# Antibody replacements against a DUF5615 domain-containing protein

The target was a bacterial DUF5615 domain-containing protein.

Target sequence: MKCLIDNQLPPALARFLTSRGVEAIHVTEVGLAEARDRDIWNYTLEHNYVLVTKDDDFLNISSQSPGGQFVWVRLGNCRAPELLQAFDRVWSATEACLNKGDRVVEIR

Starting antibody Fv, numbered sequentially along each chain: VH: QVKLVQSGAEVKKPGASVKVSCKASGYTFTNSLSAWVRQAPGQGLEWIGEIYPRIGKANYAQKFQGRATMTADTSTSTVYMELSSLRSEDTAVYYCARISGLLLYMDVWGQGTTVTVSS VL: DIQMTQSPSSLSASVGDRVTITCQASQDIGDFFNWYQQKPGKAPKLLIYYADSLESGVPSRFSGSGSGTDYTFTISSLQPEDIATYYCQQEYSLPVTFGGGTKVEIK

Here is the predicted structure of the unmutated complex.
């Protein structure tokens, strides 16, 4: 699986997931830093990315343009180590849900 | 004990290539990113790039894109950095470092490899 | 690329003095920010990670603070063995970038 990290999350998260053996890039690496949410979603569909985002707009966008998957991050404002530790704790379960075909996996 | 041991000093002419090795021990080599950082005489630290040894994926600073090539040999727990088309400005100490698998900082450094480029 | 502007480039202080070094990032880097010490002829050594967390084995006279774009490194009571060059570093996004360094000397 391949992950695309949205603007609300740090580029370092892509680097962290890569260190765990997950191919990941940030939207800034593919010229999507200023893109609309629909354009980001279309890019994930075209290139077979799983989107990782804090933005709940993708609930509606994904239902209107199905066929993709995203991880909805519902962690509050947190410091860098807390964000990375949360992902480290839950990523195996998140990946399992995605591999099972879940269209949306929520991280709380 | 986590340890990074680098290859010895190199003297090269302009236009040549150099390949520096960094042998890791004391940790699971394939679970960590490895970085390369250089320091020209009297200058600061400059990140060259990093590699994930499990899959051989590397990222390079734009300045080194096309000249630097990083590879990993998982059977010997060794990373390599090759720099081509050498110039006098490439004279520096080249360091490898382990990137912490949990928190992404460079927590263990090799001893450095001096590369001198002179005619 | 994220620029890291470190100040001062050098300083001299007496043993026992409080030393402060600053680093400013060209954008918010979300505490993905570290401090390194490099003694002459040696590899850099990590002192402080994520702005304010002390690496294991680092003396408590070293501390870090700040957030966003503005970060500060402090030696509360300078010791002779603290003669070194200190570097800030961001890891928020690639490429990883360092400050220009601060050479600390004893008067």
């Amino acid at each position: 699986m391949k992950c695309l990290i949205d603007n609300q999350l740090p580029p370092a998260l892509a680097r962290f997931l890569t260190s765990r053996g997950v191919e990941a890039i940030h939207v800034t690496e593919v010229g999507l830093a200023e893109a609309r949410d629909r354009d980001i979603w279309n890019y994930t569909l075209e290139h077979n990315y799983v989107l990782v985002t804090k933005d709940d707009d993708f609930l509606n966008i994904s239902s209107q343009s199905p066929g993709g998957q995203f991880v909805w991050v519902r962690l509050g404002n947190c410091r860098a180590p807390e964000l990375l530790q949360a992902f480290d704790r839950v990523w195996s379960a998140t990946e399992a849900c995605l591999n099972k075909g879940d269209r949306v996996v929520e991280i709380r | 004990q986590v340890k990074l041991v680098q290859s010895g000093a190199e003297v090269k002419k302009p236009g040549a290539s150099v390949k520096v090795s960094c042998k890791a021990s004391g940790y699971t080599f394939t679970n960590s990113l490895s970085a390369w950082v250089r320091q020209a005489p009297g200058q600061g630290l400059e990140w060259i790039g990093e590699i994930y040894p499990r899959i051989g994926k590397a990222n390079y600073a734009q300045k080194f894109q096309g000249r630097a090539t990083m590879t990993a040999d998982t059977s010997t727990s060794t990373v390599y950095m090759e720099l081509s088309s050498l110039r006098s400005e490439d004279t520096a100490v080249y360091y490898c470092a382990r990137i912490s698998g949990l928190l992404l900082y460079m927590d263990v450094w090799g001893q450095g490899t001096t590369v001198t480029v002179s005619s | 690329d994220i620029q890291m502007t470190q100040s001062p480039s050098s300083l001299s202080a007496s043993v026992g003095d409080r030393v402060t070094i600053t680093c400013q990032a060209s954008q918010d880097i979300g505490d993905f920010f570290n401090w390194y010490q490099q003694k002459p002829g040696k590899a850099p050594k990590l002192l402080i990670y994520y702005a304010d967390s002390l690496e294991s084995g680092v003396p408590s006279r070293f501390s870090g603070s700040g957030s966003g774009t503005d970060y500060t490194f402090t030696i509360s009571s300078l010791q002779p063995e603290d003669i070194a060059t200190y570097y800030c570093q961001q890891e928020y996004s690639l490429p990883v970038t360092f400050g220009g360094g601060t050479k600390v000397e004893i008067k």

All structures and binding effects here were computed rather than measured, and only experiments could confirm them.

## Round 1: heavy-chain S100E

Heavy-chain S100E ranked about level with the starting antibody, which remained the current lead. Neither serine nor glutamate at this CDR-H3 position made lasting contact with the target, so the added negative charge had no direct partner there.

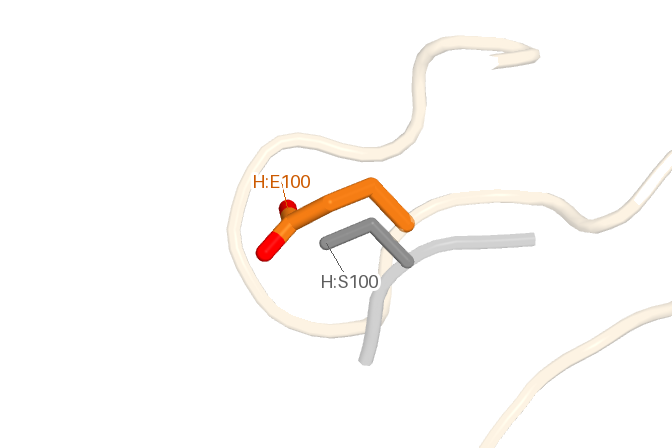
Heavy-chain S100E, with no target residue close enough to draw; close-ups show old side chains in gray, new ones in orange and target residues in blue. The close-ups each come from a single predicted structure, whose polar contacts are dashed; a bond that most other predictions lack is treated as absent in the text.

## Round 2: light-chain D31F

Light-chain D31F was expected to reduce affinity and was dropped. The CDR-L1 aspartate had formed a salt bridge with R79 in a target loop. Phenylalanine still lay against that arginine but could not offset its charge, which probably explained the loss.

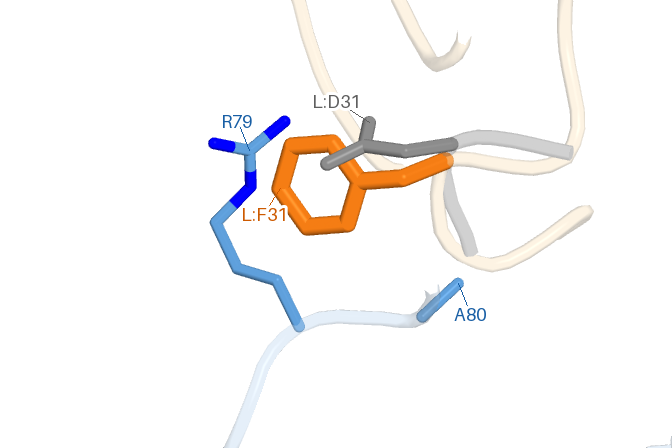
Light-chain D31F with target R79 and A80.

## Round 3: light-chain S93T

The ranking hardly moved with light-chain S93T, so serine stayed. Both residues rested against target P11 from CDR-L3, and threonine's extra methyl group apparently added little.

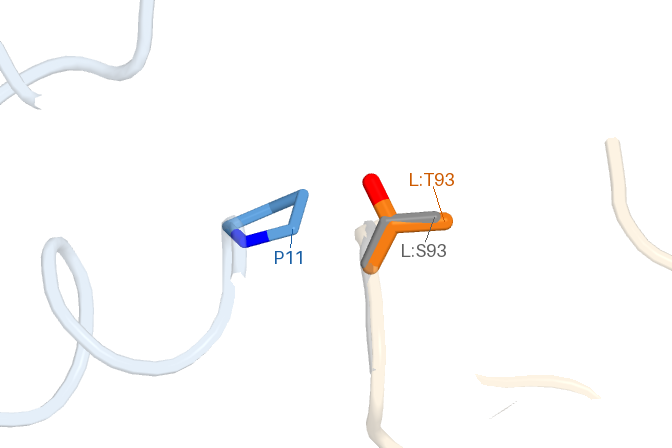
Light-chain S93T with target P11.

## Round 4: light-chain V96S

Light-chain V96S ranked worse than the current lead and was discarded. The CDR-L3 valine had grazed target R15, whereas serine made no consistent contact. Heavy-chain E50 also lost its packing against R15, and heavy-chain L104 its backbone hydrogen bond to it. Although other contacts appeared, a small polar residue may have supported the arginine's surroundings less well.

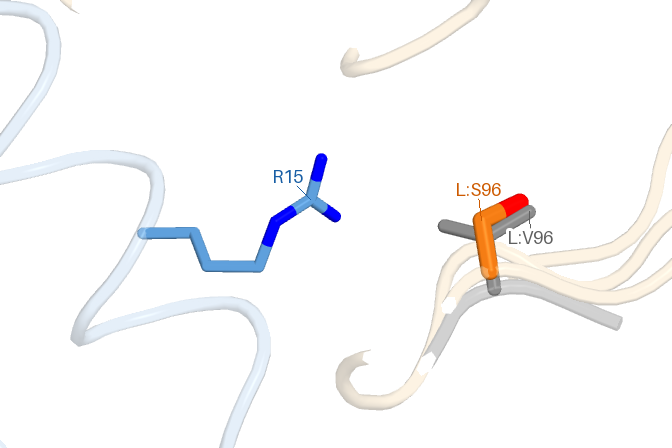
Light-chain V96S with target R15.

## Round 5: heavy-chain L102G

Heavy-chain L102G was expected neither to help nor to hurt, and was not kept. The CDR-H3 leucine had only brushed target F16, R20 and D88, and glycine was similarly peripheral to F16, R20 and L84. The side chain seemed to contribute little.

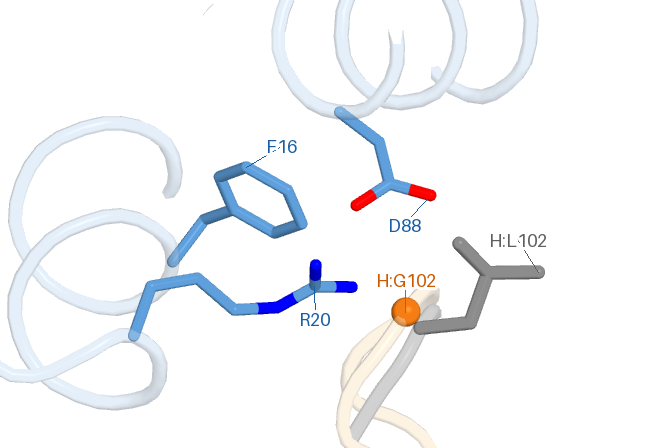
Heavy-chain L102G with target F16, R20 and D88.

## Round 6: heavy-chain L102A

With heavy-chain L102A, predicted affinity was essentially unchanged, and leucine remained. Like glycine, alanine just skimmed target F16, R20 and L84, again suggesting that bulk mattered little here.

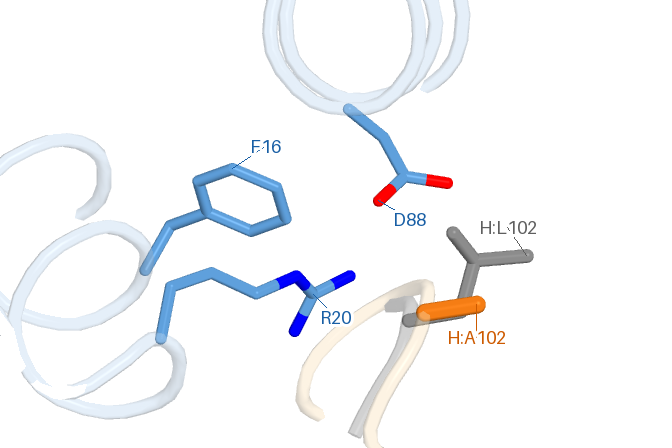
Heavy-chain L102A with target F16, R20 and D88.

## Round 7: heavy-chain L102H

Heavy-chain L102H ranked alongside the current lead without displacing it. Histidine exchanged leucine's glancing contacts for a hydrogen bond to target D88, while heavy-chain L104 lost its backbone bond to target R15. A new hydrogen bond need not bring a net gain, partly because polar groups must give up water to form it.

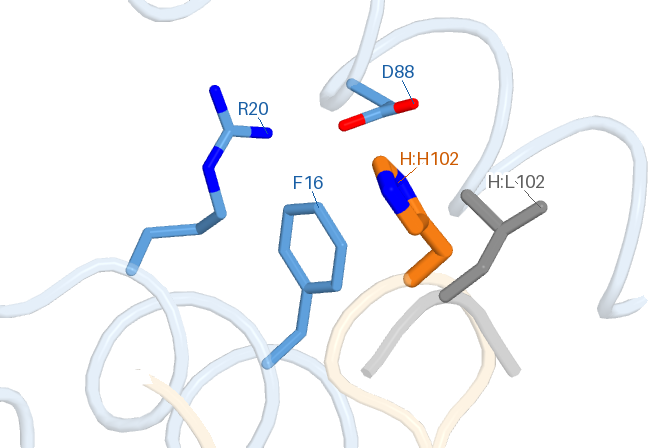
Heavy-chain L102H with target F16, R20 and D88.

## Round 8: light-chain Y92V

Light-chain Y92V was expected to hurt and was set aside. The CDR-L3 tyrosine had covered target P10 and P11 while forming a backbone-to-backbone hydrogen bond with A12. Valine preserved the bond but lost both prolines. Aromatic rings stack well on proline, so the missing ring was the likely cause.

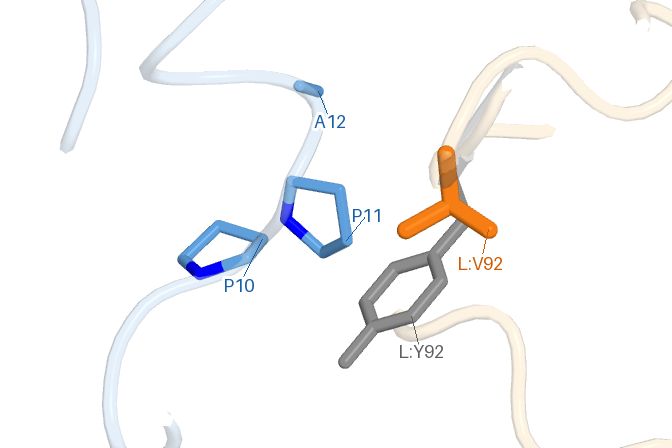
Light-chain Y92V with target P10, P11 and A12.

## Round 9: heavy-chain L102N and light-chain F32L/Y92A

Heavy-chain L102N with light-chain F32L/Y92A ranked worse, and none was retained. Light-chain F32, in CDR-L1, had spanned target P10, A12, A80 and L84, whereas leucine met only A80 and P81. Alanine lost all of the tyrosine's contacts, asparagine merely grazed target D88, and light-chain E91 lost its salt bridge to target R15. Removing the aromatic rings plausibly mattered, but the replacements' effects could not be separated.

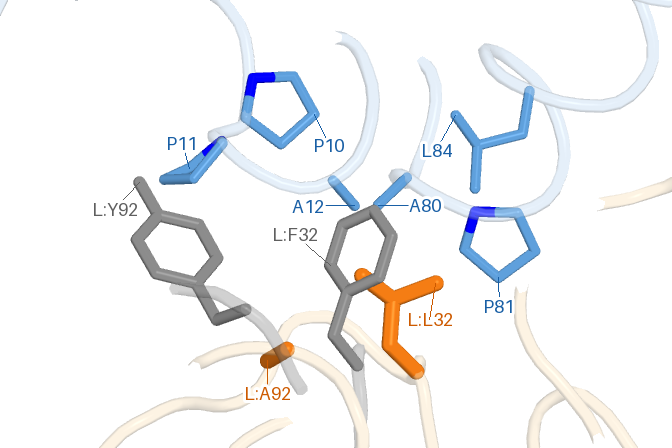
Light-chain F32L/Y92A with target P10, P11, A12, A80, P81 and L84.

## Round 10: heavy-chain P53L

Heavy-chain P53L was expected to enhance affinity and gave a new lead. Neither residue at this CDR-H2 position engaged the target, but the neighbours shifted: heavy-chain Y52 moved its packing from target G21 to R15, and heavy-chain R54 settled against target R20. Proline restricts the backbone, so its removal may have let the loop fit better.

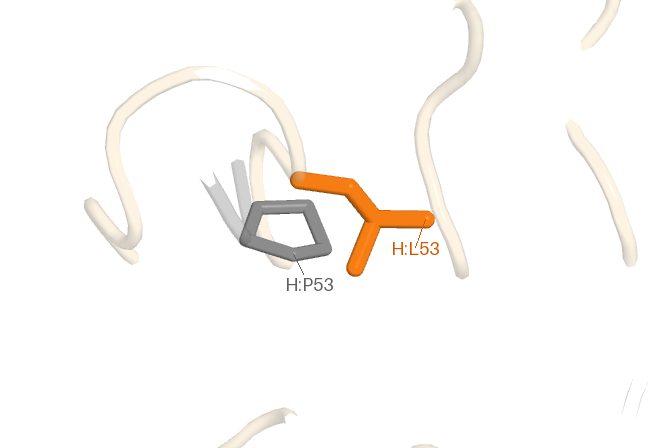
Heavy-chain P53L, with no target residue close enough to draw.

## Round 11: heavy-chain S100D

Heavy-chain S100D ranked better still and joined P53L in the current lead. Aspartate, like serine, had no stable target contact. Heavy-chain L102 gained packing against target Q85, but light-chain E91 lost its salt bridge to target R15 and light-chain Y92 its backbone bond to target A12. These contacts did not explain the gain. Since glutamate had made no difference in the starting antibody, charge alone seemed an unlikely cause.

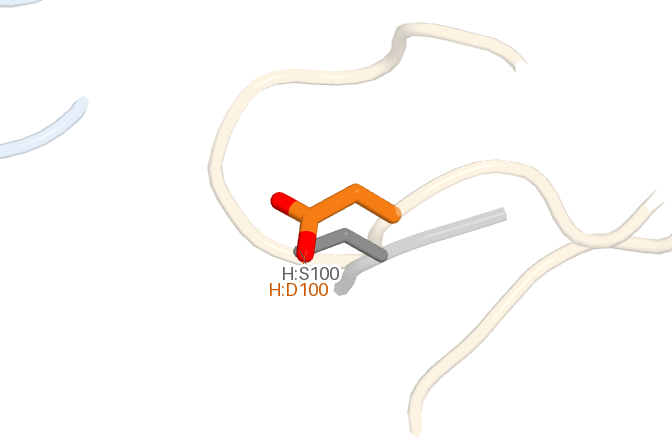
Heavy-chain S100D, with no target residue close enough to draw.

## Round 12: heavy-chain I55V/I99T/L103G

Heavy-chain I55V/I99T/L103G had no clear expected effect on affinity and was not adopted. In CDR-H2, valine sat more firmly against target G21 than isoleucine had. In CDR-H3, threonine lost a faint contact with target R15, and glycine gave up leucine's packing against P81, only brushing F16. Light-chain F32 and Y50 both picked up target L84, so gains and losses may have cancelled.

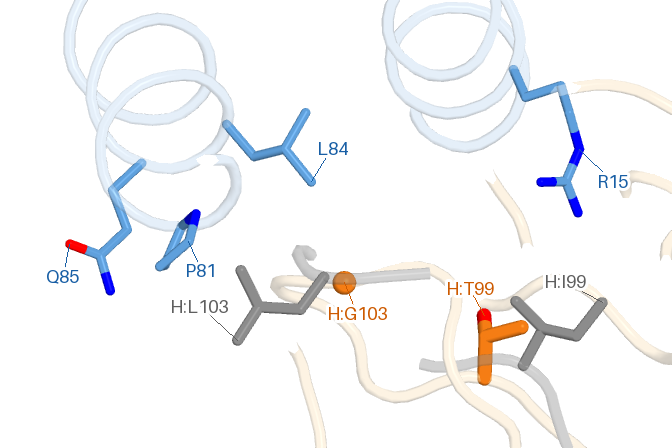
Heavy-chain I99T/L103G with target R15, P81, L84 and Q85.

## Round 13: light-chain E91S

Light-chain E91S ranked far worse than the current lead, so glutamate stayed. This CDR-L3 residue had by then been only lightly touching target R15, and serine even made a backbone hydrogen bond to it. Elsewhere, heavy-chain L103 lost target P81 and light-chain Y50 lost target A80. The contacts hardly accounted for so large a drop, but negative charge near R15 may have mattered even without a persistent salt bridge.

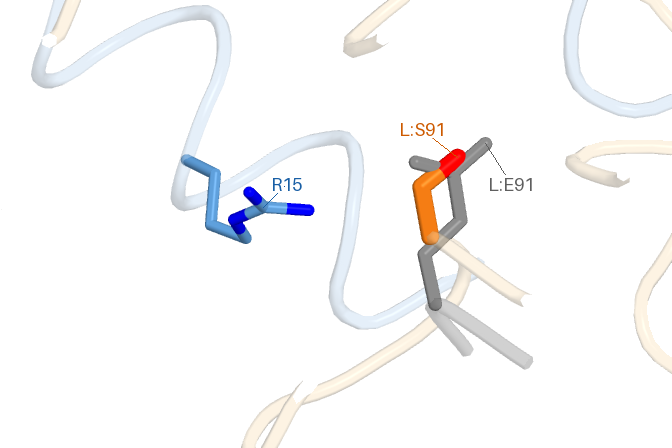
Light-chain E91S with target R15.

## Round 14: heavy-chain I99W/L103V and light-chain F32V

Together, heavy-chain I99W/L103V and light-chain F32V were expected to reduce affinity, and the current lead stood. Tryptophan did no more than isoleucine at target R15, and heavy-chain V103 met R15 and F16 instead of P81. Light-chain V32 lost the phenylalanine's whole footprint on target P10, A12 and A80. That was a plausible cause, though it was not tested alone.

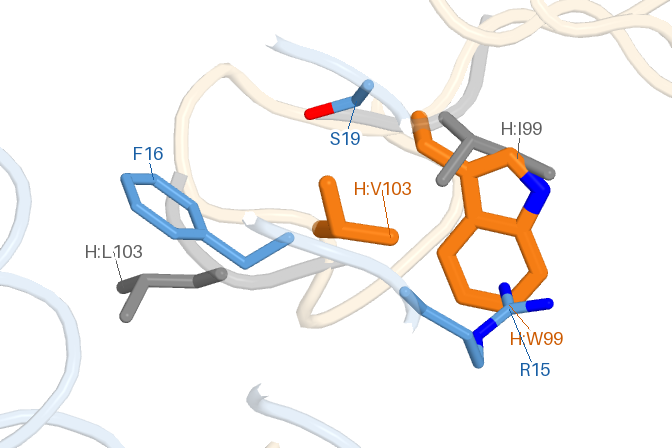
Heavy-chain I99W/L103V with target R15, F16 and S19, the old binder laid onto the new pose.

## Round 15: heavy-chain Y52F

Heavy-chain Y52F left the ranking much as it was and was not carried forward. Both rings lay against R15, T18 and S19 on a target helix, suggesting that the tyrosine hydroxyl was dispensable.

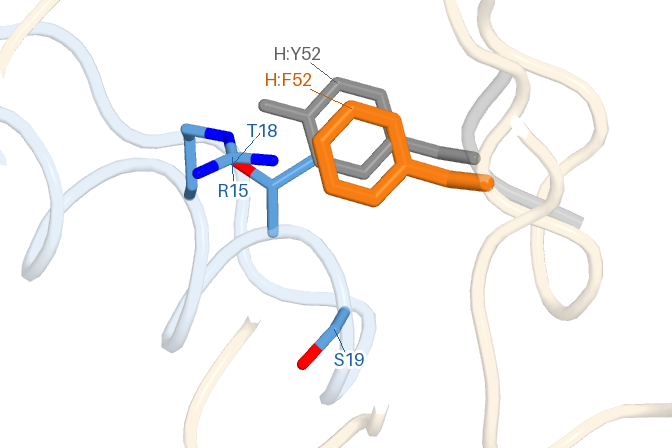
Heavy-chain Y52F with target R15, T18 and S19.

## Round 16: heavy-chain L33F/G101S and light-chain V96L

Heavy-chain L33F/G101S with light-chain V96L was expected to help, and all three entered the current lead. In CDR-H1, phenylalanine pressed against target R15 and S19, which leucine had only skimmed. Light-chain L96 reached R15, where valine no longer made contact, and serine preserved glycine's backbone hydrogen bond to target R20. Backbone bonds from heavy-chain L104 to target R15 and light-chain Y92 to target A12 also returned. Arginine's long chain and flat tip suit nonpolar neighbours, so snugger enclosure of R15 was a reasonable explanation, though no single replacement could be credited.

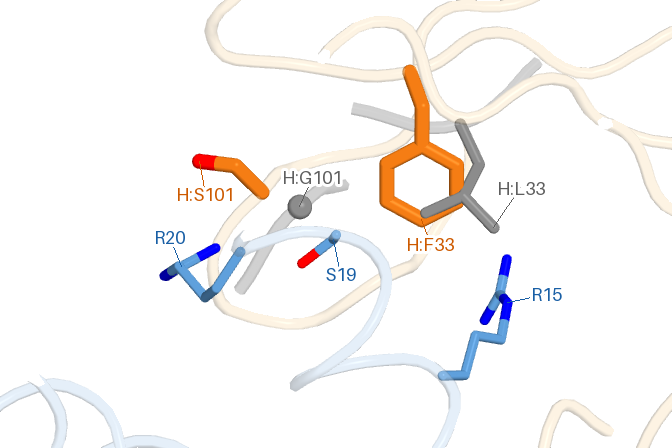
Heavy-chain L33F/G101S with target R15, S19 and R20.

## Round 17: heavy-chain E50Y/L104D and light-chain F32W

Heavy-chain E50Y/L104D with light-chain F32W was expected to hurt substantially and was rejected. In CDR-H2, tyrosine traded glutamate's salt bridge to target R15 for packing. In CDR-H3, aspartate formed its own bridge to R15 but lost leucine's backbone bond to it and the packing against R15, F16 and L84. Tryptophan kept phenylalanine's contacts and added target L84. Losing the original bridge and placing a charge beside a hydrophobic patch were both likely costs, although neither was isolated.

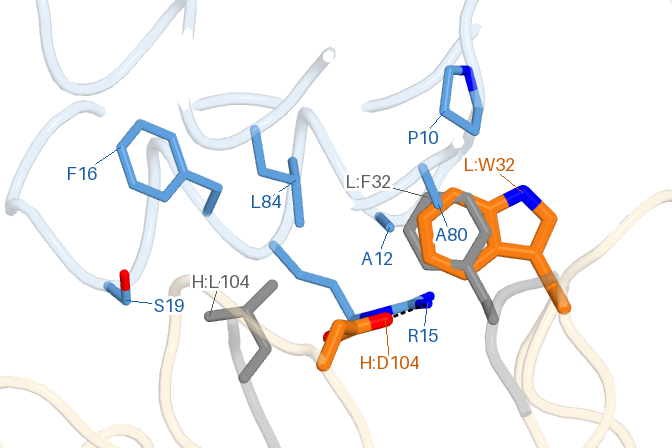
Light-chain F32W and heavy-chain L104D with target P10, A12, R15, F16, S19, A80 and L84.

## Round 18: heavy-chain S101G

Reverting with heavy-chain S101G ranked about the same, so the current lead kept serine. The hydrogen bond to target R20 involved the backbone and survived either way. The gain in round 16 therefore probably came from heavy-chain L33F, light-chain V96L or both.

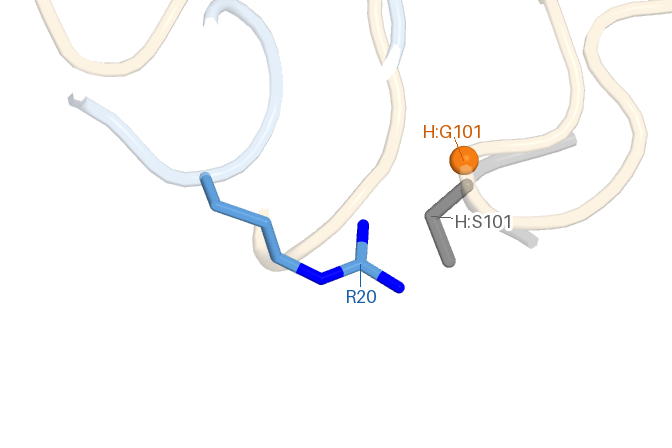
Heavy-chain S101G with target R20.

## The final design

The best design was the lead from round 16, carrying heavy-chain L33F/P53L/S100D/G101S and light-chain V96L. It ranked far better than the starting antibody, and its interface was predicted with confidence.

Final sequence: VH: QVKLVQSGAEVKKPGASVKVSCKASGYTFTNSFSAWVRQAPGQGLEWIGEIYLRIGKANYAQKFQGRATMTADTSTSTVYMELSSLRSEDTAVYYCARIDSLLLYMDVWGQGTTVTVSS VL: DIQMTQSPSSLSASVGDRVTITCQASQDIGDFFNWYQQKPGKAPKLLIYYADSLESGVPSRFSGSGSGTDYTFTISSLQPEDIATYYCQQEYSLPLTFGGGTKVEIK

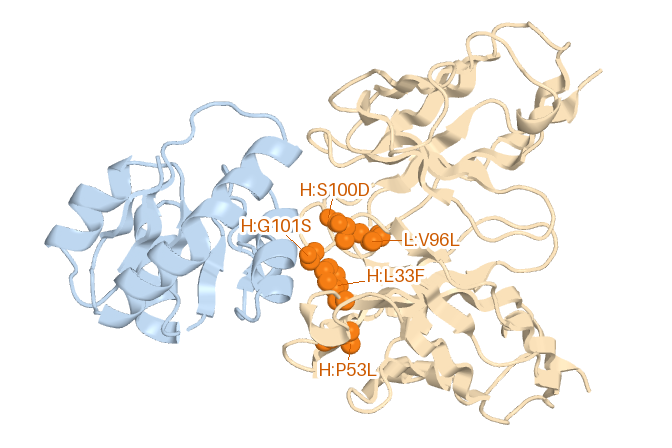
The whole final complex, with the target pale blue, the binder pale orange and side chains that differ from the start as orange spheres.

## What this target wants from a binder

Above all, the predictions favored surrounding target R15 with both negative charge and nonpolar surface. Heavy-chain E50 supplied the salt bridge, and light-chain E91 was important even without one. Heavy-chain F33, Y52 and L104 and light-chain L96 supplied the packing, with L104 also covering target F16 and L84.

The target's patch around P10, P11, A12 and A80 appeared to prefer aromatic rings at light-chain 32 and 92, with firmer evidence for 92. Target R79 favored acidic partners, provided by light-chain D31 and D52. Away from direct contact, leucine at heavy-chain 53 and aspartate at heavy-chain 100 were preferred, perhaps through loop shape. Heavy-chain 101 and 102 and light-chain 93 tolerated the single replacements tried.

The predictions argued against removing the acids at light-chain 31 and 91, shrinking the light-chain aromatics or putting a small polar residue at light-chain 96. Less certainly, they disfavored losing heavy-chain E50 or introducing charge at heavy-chain 104.